The target is a bacterial DUF4304 domain-containing protein.

Target sequence: MSPKLAIPPEVRAEVERKIAEFNRKHLRGRAAYTARFRGRYVYVGREVAYDSPAPIFRLTYNGAMDNWDFAIYKYTSERYDPDEWFFPGAGKVDGTVEGALQAGLMAYPI

Starting minibinder: MTLRQRIRRLVRKAIRYSRKKKRVRPGELREHLARARELLASPEAQRVLERLQRKYGIPGDAFIYLIAQYLWAVENHGEDEDDEDDEEEEEEEQ

Backbone model:
């Protein structure tokens, strides 16, 4: 892994645009997915009425918008698990941000 | 081989593969996901999946991912669907 494989600003903006579009189209004010960027990771959470974002999944940047790694958050172990694929919505994960958002919604419905 | 037998065989191999290997990057699976969805689309396939969900404790749409990963492995890492199944089936019958 290169020390310079952080998420570029234009990629961050595109991720945020896709999340905002998903929120408008599918959640319509009932909740909102948010992103927090750390190095090459995107931590995607869902905001609820009293402001503690619930962690849902993590993405790992691999240089393209269609090749993200995915790890679902497991509340039983309190960690992101890239080896857990036995959850509702796993079949939606396809390397895109949109597929990941659909998977997160199926795994942790509102 | 019936659709039921084909799906059961693929699911068994896909689960075994998933336990041996960590995973394939999701972006490399798009074509295989489409193929898995097509295989599982019919009402008959869905009824088989309902039985398999109870057997393995796995949500139904997770089989799409598991099968796609296995199909990718057959094409790219020399996994041979016939060798493993044939040997196990023969041993069970003997």
């Amino acid at each position: 892994m290169s020390p310079k494989l952080a998420i570029p600003p234009e990629v961050r903006a595109e991720v945020e645009r896709k999340i905002a579009e998903f929120n408008r189209k599918h959640l319509r004010g009932r909740a909102a997915y948010t992103a927090r960027f750390r190095g090459r990771y995107v931590y995607v959470g869902r905001e609820v009425a009293y402001d503690s974002p619930a962690p849902i999944f993590r993405l790992t940047y691999n240089g393209a918008m269609d090749n993200w790694d995915f790890a679902i958050y497991k509340y039983t172990s309190e960690r992101y698990d890239p080896d857990e694929w036995f959850f509702p919505g796993a079949g939606k994960v396809d390397g895109t941000v949109e597929g990941a958002l659909q998977a997160g919604l199926m795994a942790y419905p509102i | 081989m019936t659709l039921r037998q084909r799906i059961r065989r693929l699911v068994r191999k896909a689960i075994r593969y998933s336990r041996k290997k960590k995973r394939v990057r999701p972006g490399e699976l798009r074509e295989h996901l489409a193929r898995a969805r097509e295989l599982l689309a019919s009402p008959e396939a869905q009824r088989v999946l309902e039985r398999l969900q109870r057997k393995y404790g796995i949500p139904g749409d997770a089989f799409i991912y598991l099968i796609a990963q296995y199909l990718w492995a057959v094409e790219n890492h020399g996994e041979d669907e016939d060798d493993e199944d044939d040997e196990e089936e023969e041993e069970e019958e003997q």

Nothing here is measured at the bench: every structure and every effect on binding is a model's prediction.

Problem. In binder helix 4, Y65 rests against target W85 and A90, and L66 against target F86. Is Y65R+L66Q predicted to raise, lower or preserve binding?

Solution. It raises predicted binding greatly, and this mutant becomes the parent sequence. Both new residues keep the old partners, and R65 adds a hydrogen bond to the target's V93 backbone. Arginine may suit the site by pairing a long, packable stem with a polar tip, though this mutant cannot separate the two edits.

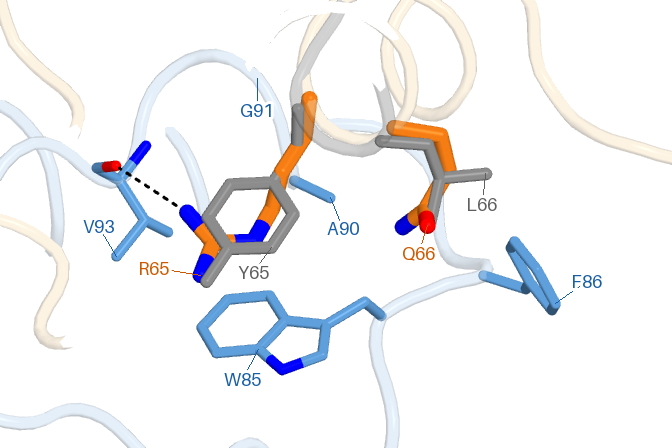
Y65R+L66Q, with old side chains in gray, new ones in orange, and target W85, F86, A90, G91 and V93 in blue. In every panel, a dashed line is a polar contact in that particular model; the discussion ignores those that don't recur across predictions.

Problem. In the binder's loops, R25 touches target N62 and N67 and forms a salt bridge with D69, while P59 meets target F87 and P88. We can only afford mutants predicted to bind better. Does R25W+P59E qualify?

Solution. It doesn't; predicted binding falls steeply. The binder can no longer be placed with confidence. Losing the charge that pairs with target D69 is a plausible cause.

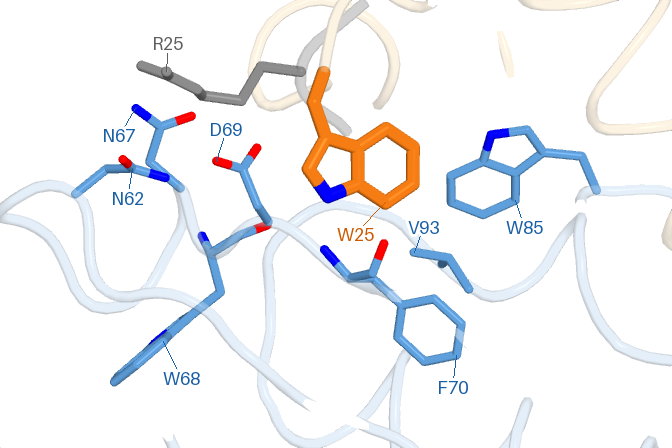
R25W, laid onto the parent sequence's pose, near target N62, N67 and D69.

Problem. Binder R37, in helix 2, hydrogen-bonds to the target's G91 backbone, and binder A62, in helix 4, touches target F86. Could R37K+A62Y cost some grip?

Solution. Yes, the modelled grip loosens. K37 keeps the hydrogen bond and Y62 reaches target W85 as well as F86, but binder Q66 loses F86. The ring may crowd its neighbor.

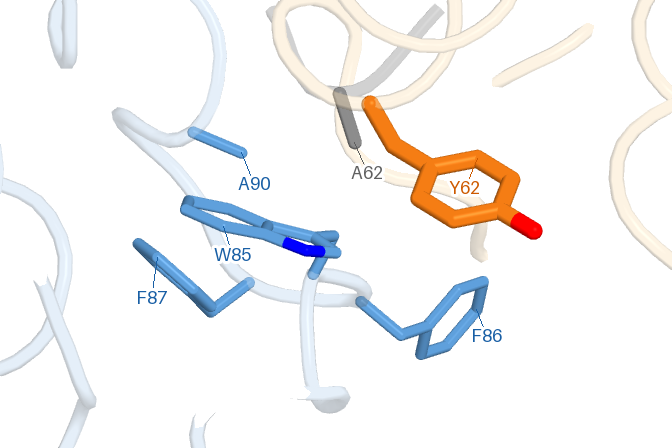
A62Y beside target W85 and F86.

Problem. Binder loop residue P59 lies against target F87 and P88. Should we expect P59T to strengthen, weaken or preserve binding?

Solution. Predicted binding is about the same, so the parent sequence stays. T59 keeps target P88 and gives up F87, suggesting that the F87 contact is dispensable.

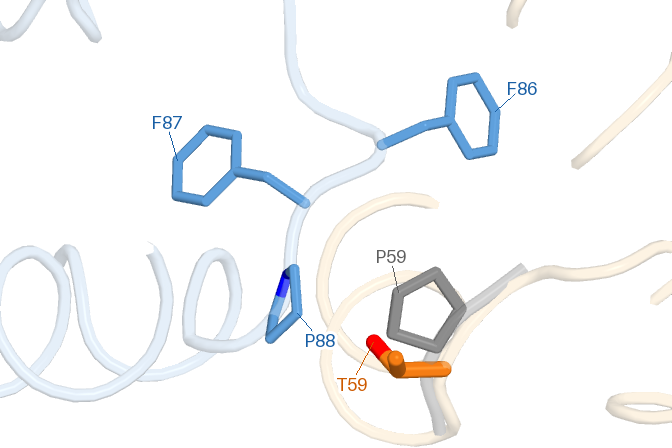
P59T beside target F86, F87 and P88.

Problem. Binder loop residue R23 touches target P82 and pairs with D83, while binder R25 engages target N62, N67 and D69. If only predicted gains earn a place, does R23W+R25K get one?

Solution. No; computed binding drops sharply. W23 merely grazes target D83 and W85, and K25 retains only the D69 salt bridge. The loop probably depends on arginine's charge and reach, though either edit could dominate the loss.

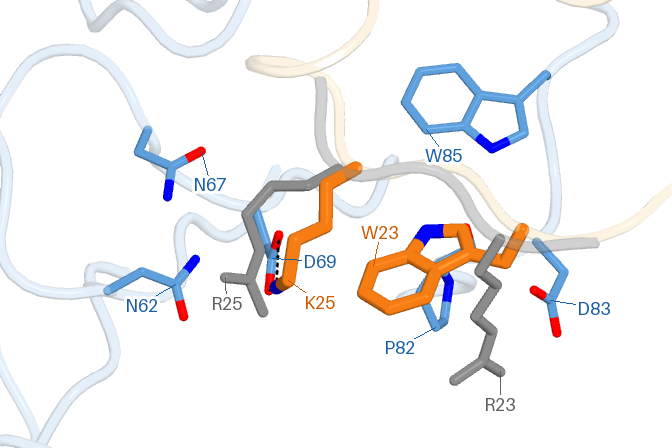
R23W+R25K near target D69, P82, D83 and W85.

Problem. In binder helix 4, Q66 leans on target F86. Could Q66D loosen the binder's hold?

Solution. Yes, the predicted hold weakens. The aspartate finds no lasting partner, and binder A62 also loses target F86. A short, charged side chain is probably a poor cover for that aromatic ring.

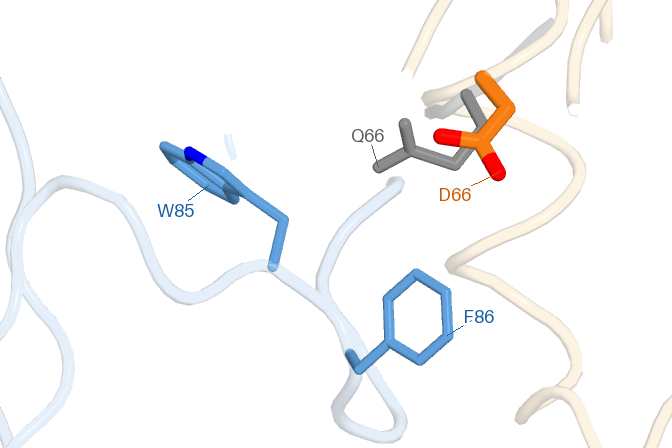
Q66D beside target W85 and F86.

Problem. Binder R30, in helix 2, hydrogen-bonds to the target backbone at D66 and D94. Binder R65 contacts target W85, A90 and V93. Does R30Q+R65E raise, lower or preserve computed binding?

Solution. It lowers computed binding greatly, leaving no reliable arrangement of the complex. Removing two positive charges and adding a negative one likely clashes with this aspartate-rich surface, but each edit's share is unknown.

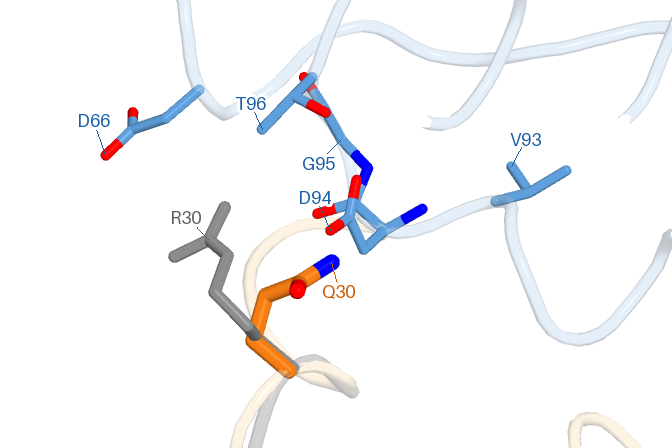
R30Q, laid onto the parent sequence's pose, near target D66 and D94.

Problem. Return to binder P59, which touches target F87 and P88. Our budget covers only predicted improvements. Does P59E alone qualify?

Solution. It doesn't; predicted binding is essentially flat. E59 keeps target P88, as threonine does. This tolerance points to R25W as the likely main source of harm in R25W+P59E.

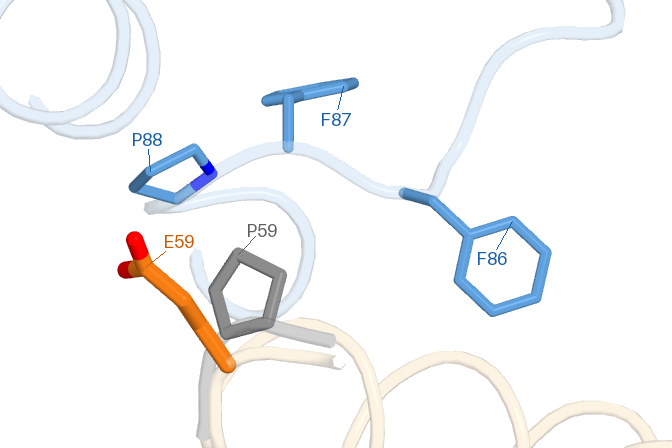
P59E beside target F86, F87 and P88.

Problem. The small binder residue A62 sits against target F86. Might A62F give away some grip?

Solution. Yes, the computed grip slackens. F62 touches target W85 and F86, while binder Q66 again loses F86. Both rings tried at position 62 show this pattern, suggesting that bulk here displaces useful packing.

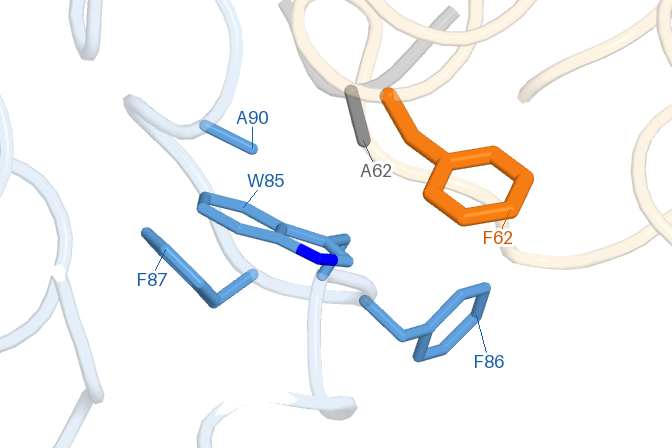
A62F beside target W85 and F86.

Problem. Binder R65 lies along target W85 and A90 and bonds to the V93 backbone. Does R65L move predicted binding up, down or nowhere?

Solution. Predicted binding goes down. L65 keeps only target W85, and binder R23 loses its salt bridge to target D83. Hydrophobic packing alone seems insufficient without arginine's length and charged tip.

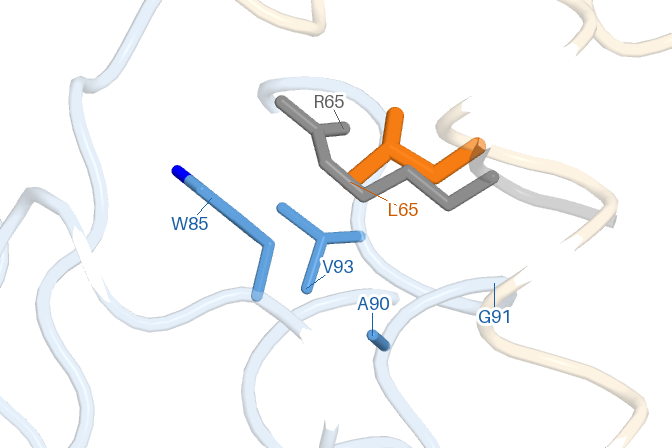
R65L beside target W85, A90 and V93.

Problem. S18, in binder helix 1, just brushes target F86. With funds only for expected gains, do we take S18M?

Solution. We don't; modelled binding declines. M18 does settle against target F86 and no other contact is lost, so the contacts leave this result unexplained.

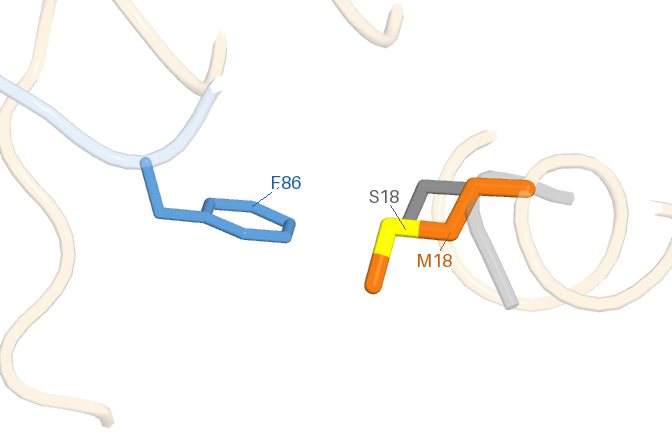
S18M beside target F86.

Problem. D61, in binder helix 4, nestles against target G89 and G91, hydrogen-bonding to the G91 backbone through both its side chain and its own backbone. Could D61S weaken the grip?

Solution. Yes, the predicted grip loosens. S61 still bonds to target G91 and adds a bond to the A90 backbone, but no longer packs against G91. The smaller serine may fit this stretch less snugly.

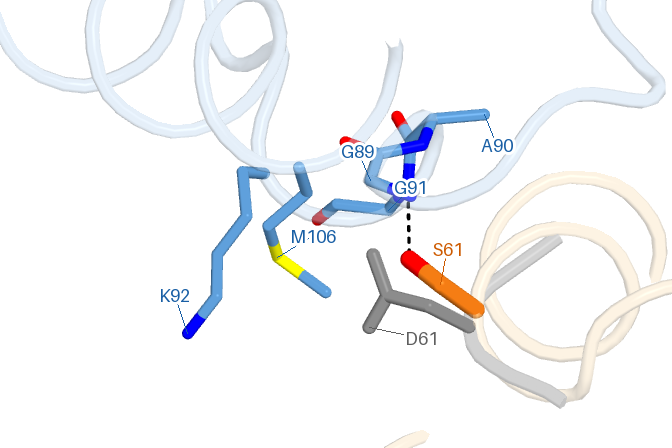
D61S beside target G89, A90 and G91.

Problem. Binder R37 donates a hydrogen bond to the target's G91 backbone. Is the charge reversal R37E predicted to raise, lower or preserve binding?

Solution. It roughly preserves predicted binding, and the parent sequence stands. E37 loses the bond and only skims target G91 and K92, so this arginine apparently contributes little.

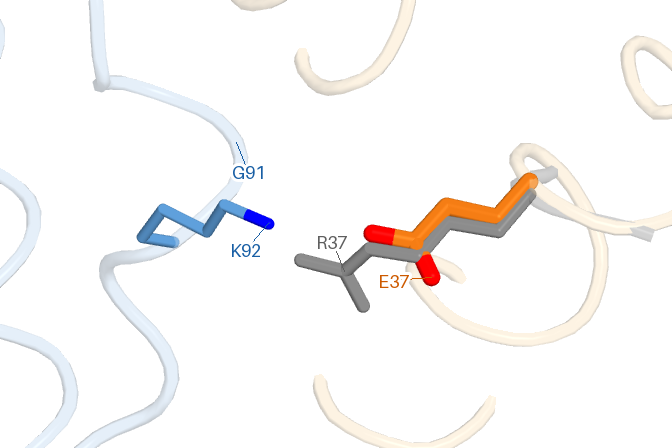
R37E beside target G91 and K92.

Problem. Consider binder P59 again, resting on target F87 and P88. Only stronger predicted binding justifies the expense. Does P59I make the cut?

Solution. It doesn't; predicted binding falls. I59 retains target P88, but binder D61 loses its backbone-to-backbone bond with target G91. Since threonine and glutamate are tolerated, proline itself seems unnecessary; isoleucine's branched, hydrophobic bulk may shift the adjoining helix.

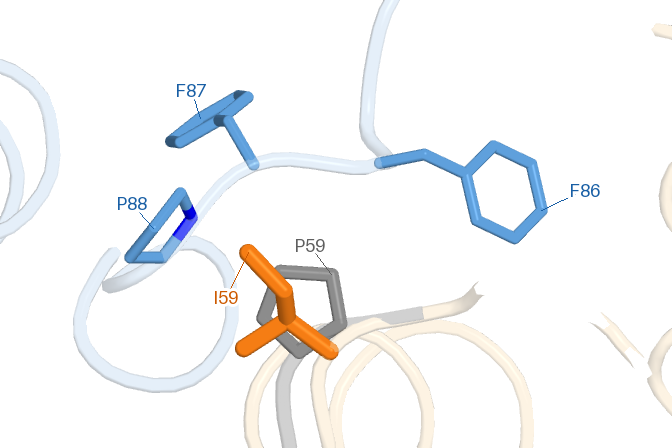
P59I beside target F86, F87 and P88.

Problem. H77 lies in a binder loop and has no consistent contact with the target. Could H77D cost any grip?

Solution. No, the predicted grip tightens, and this mutant becomes the parent sequence. D77 has no steady partner either, so direct contacts do not explain the gain.

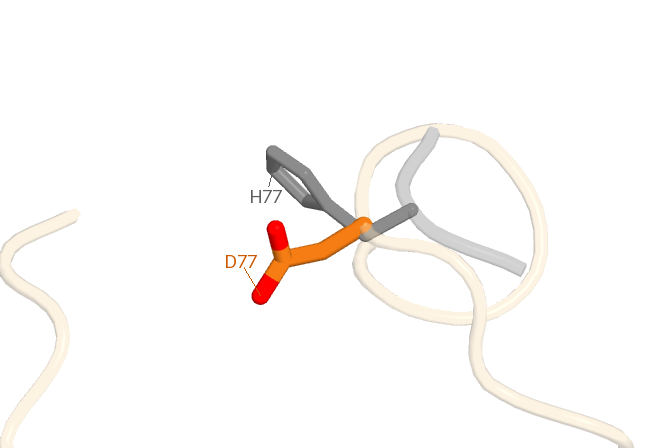
H77D, with no target residue near enough to draw.

Problem. H32, in binder helix 2, has no stable target contact, while binder R65 now touches target W85 and A90. Does H32Y+R65Y increase, reduce or maintain modelled binding?

Solution. It reduces modelled binding greatly. Y32 finds no partner, Y65 touches target W85 and A90, and binder D61 trades packing on target G91 for P88. Losing arginine is the likelier cause, given the other mutants at position 65, but H32Y is never tested alone.

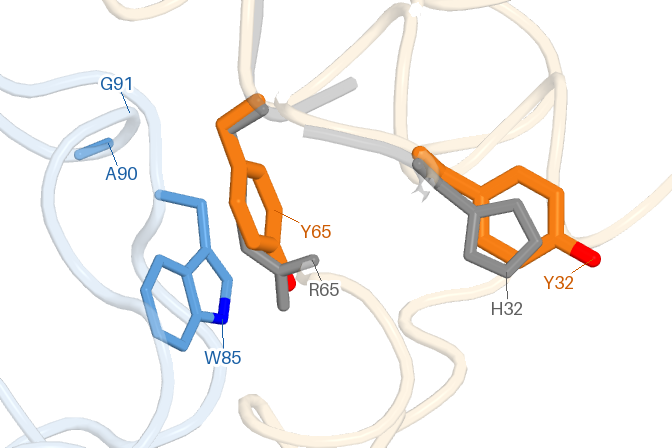
H32Y+R65Y, with target W85, A90 and G91.

The best design carries Y65R+L66Q+H77D and is predicted to bind far better than the start, with a confidently modelled interface.

Final sequence: MTLRQRIRRLVRKAIRYSRKKKRVRPGELREHLARARELLASPEAQRVLERLQRKYGIPGDAFIRQIAQYLWAVENDGEDEDDEDDEEEEEEEQ

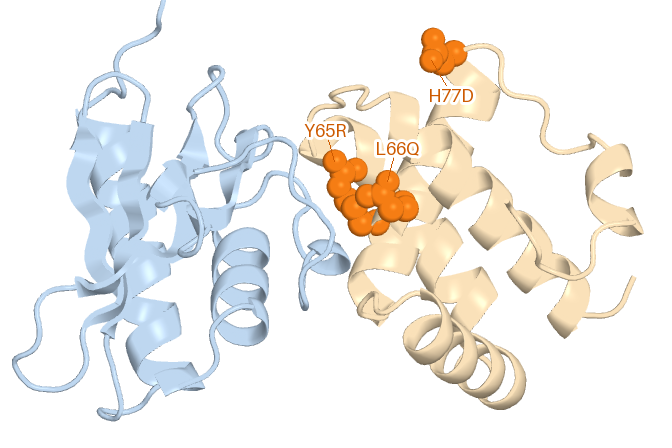
The final complex, with the target pale blue, the binder pale orange, and the side chains changed by Y65R+L66Q+H77D as orange spheres.

What, then, does this target want? The predictions favor arginines facing its acidic residues: binder R23 and R25 pair with target D83 and D69. Binder R30 bonds to the backbone of target D66 and D94, although its individual worth is untested. At binder position 65, over target W85 and A90, arginine beats leucine, and mutants carrying glutamate or tyrosine there also fare worse.

Around target F86, the predictions favor a small alanine at binder position 62 and glutamine over aspartate at 66. Against target G89 and G91, they prefer aspartate to serine at binder position 61. Binder P26, L33 and I58 supply further packing but are never varied. Position 59 tolerates threonine or glutamate, position 37 tolerates glutamate, and aspartate helps at 77 without steady contact.

The things to avoid in the binder, by these predictions, are stripping the arginines from the loop at 23 and 25 or from position 65, aromatic rings at 62, isoleucine at 59 and methionine at 18, even when the new side chain adds a contact.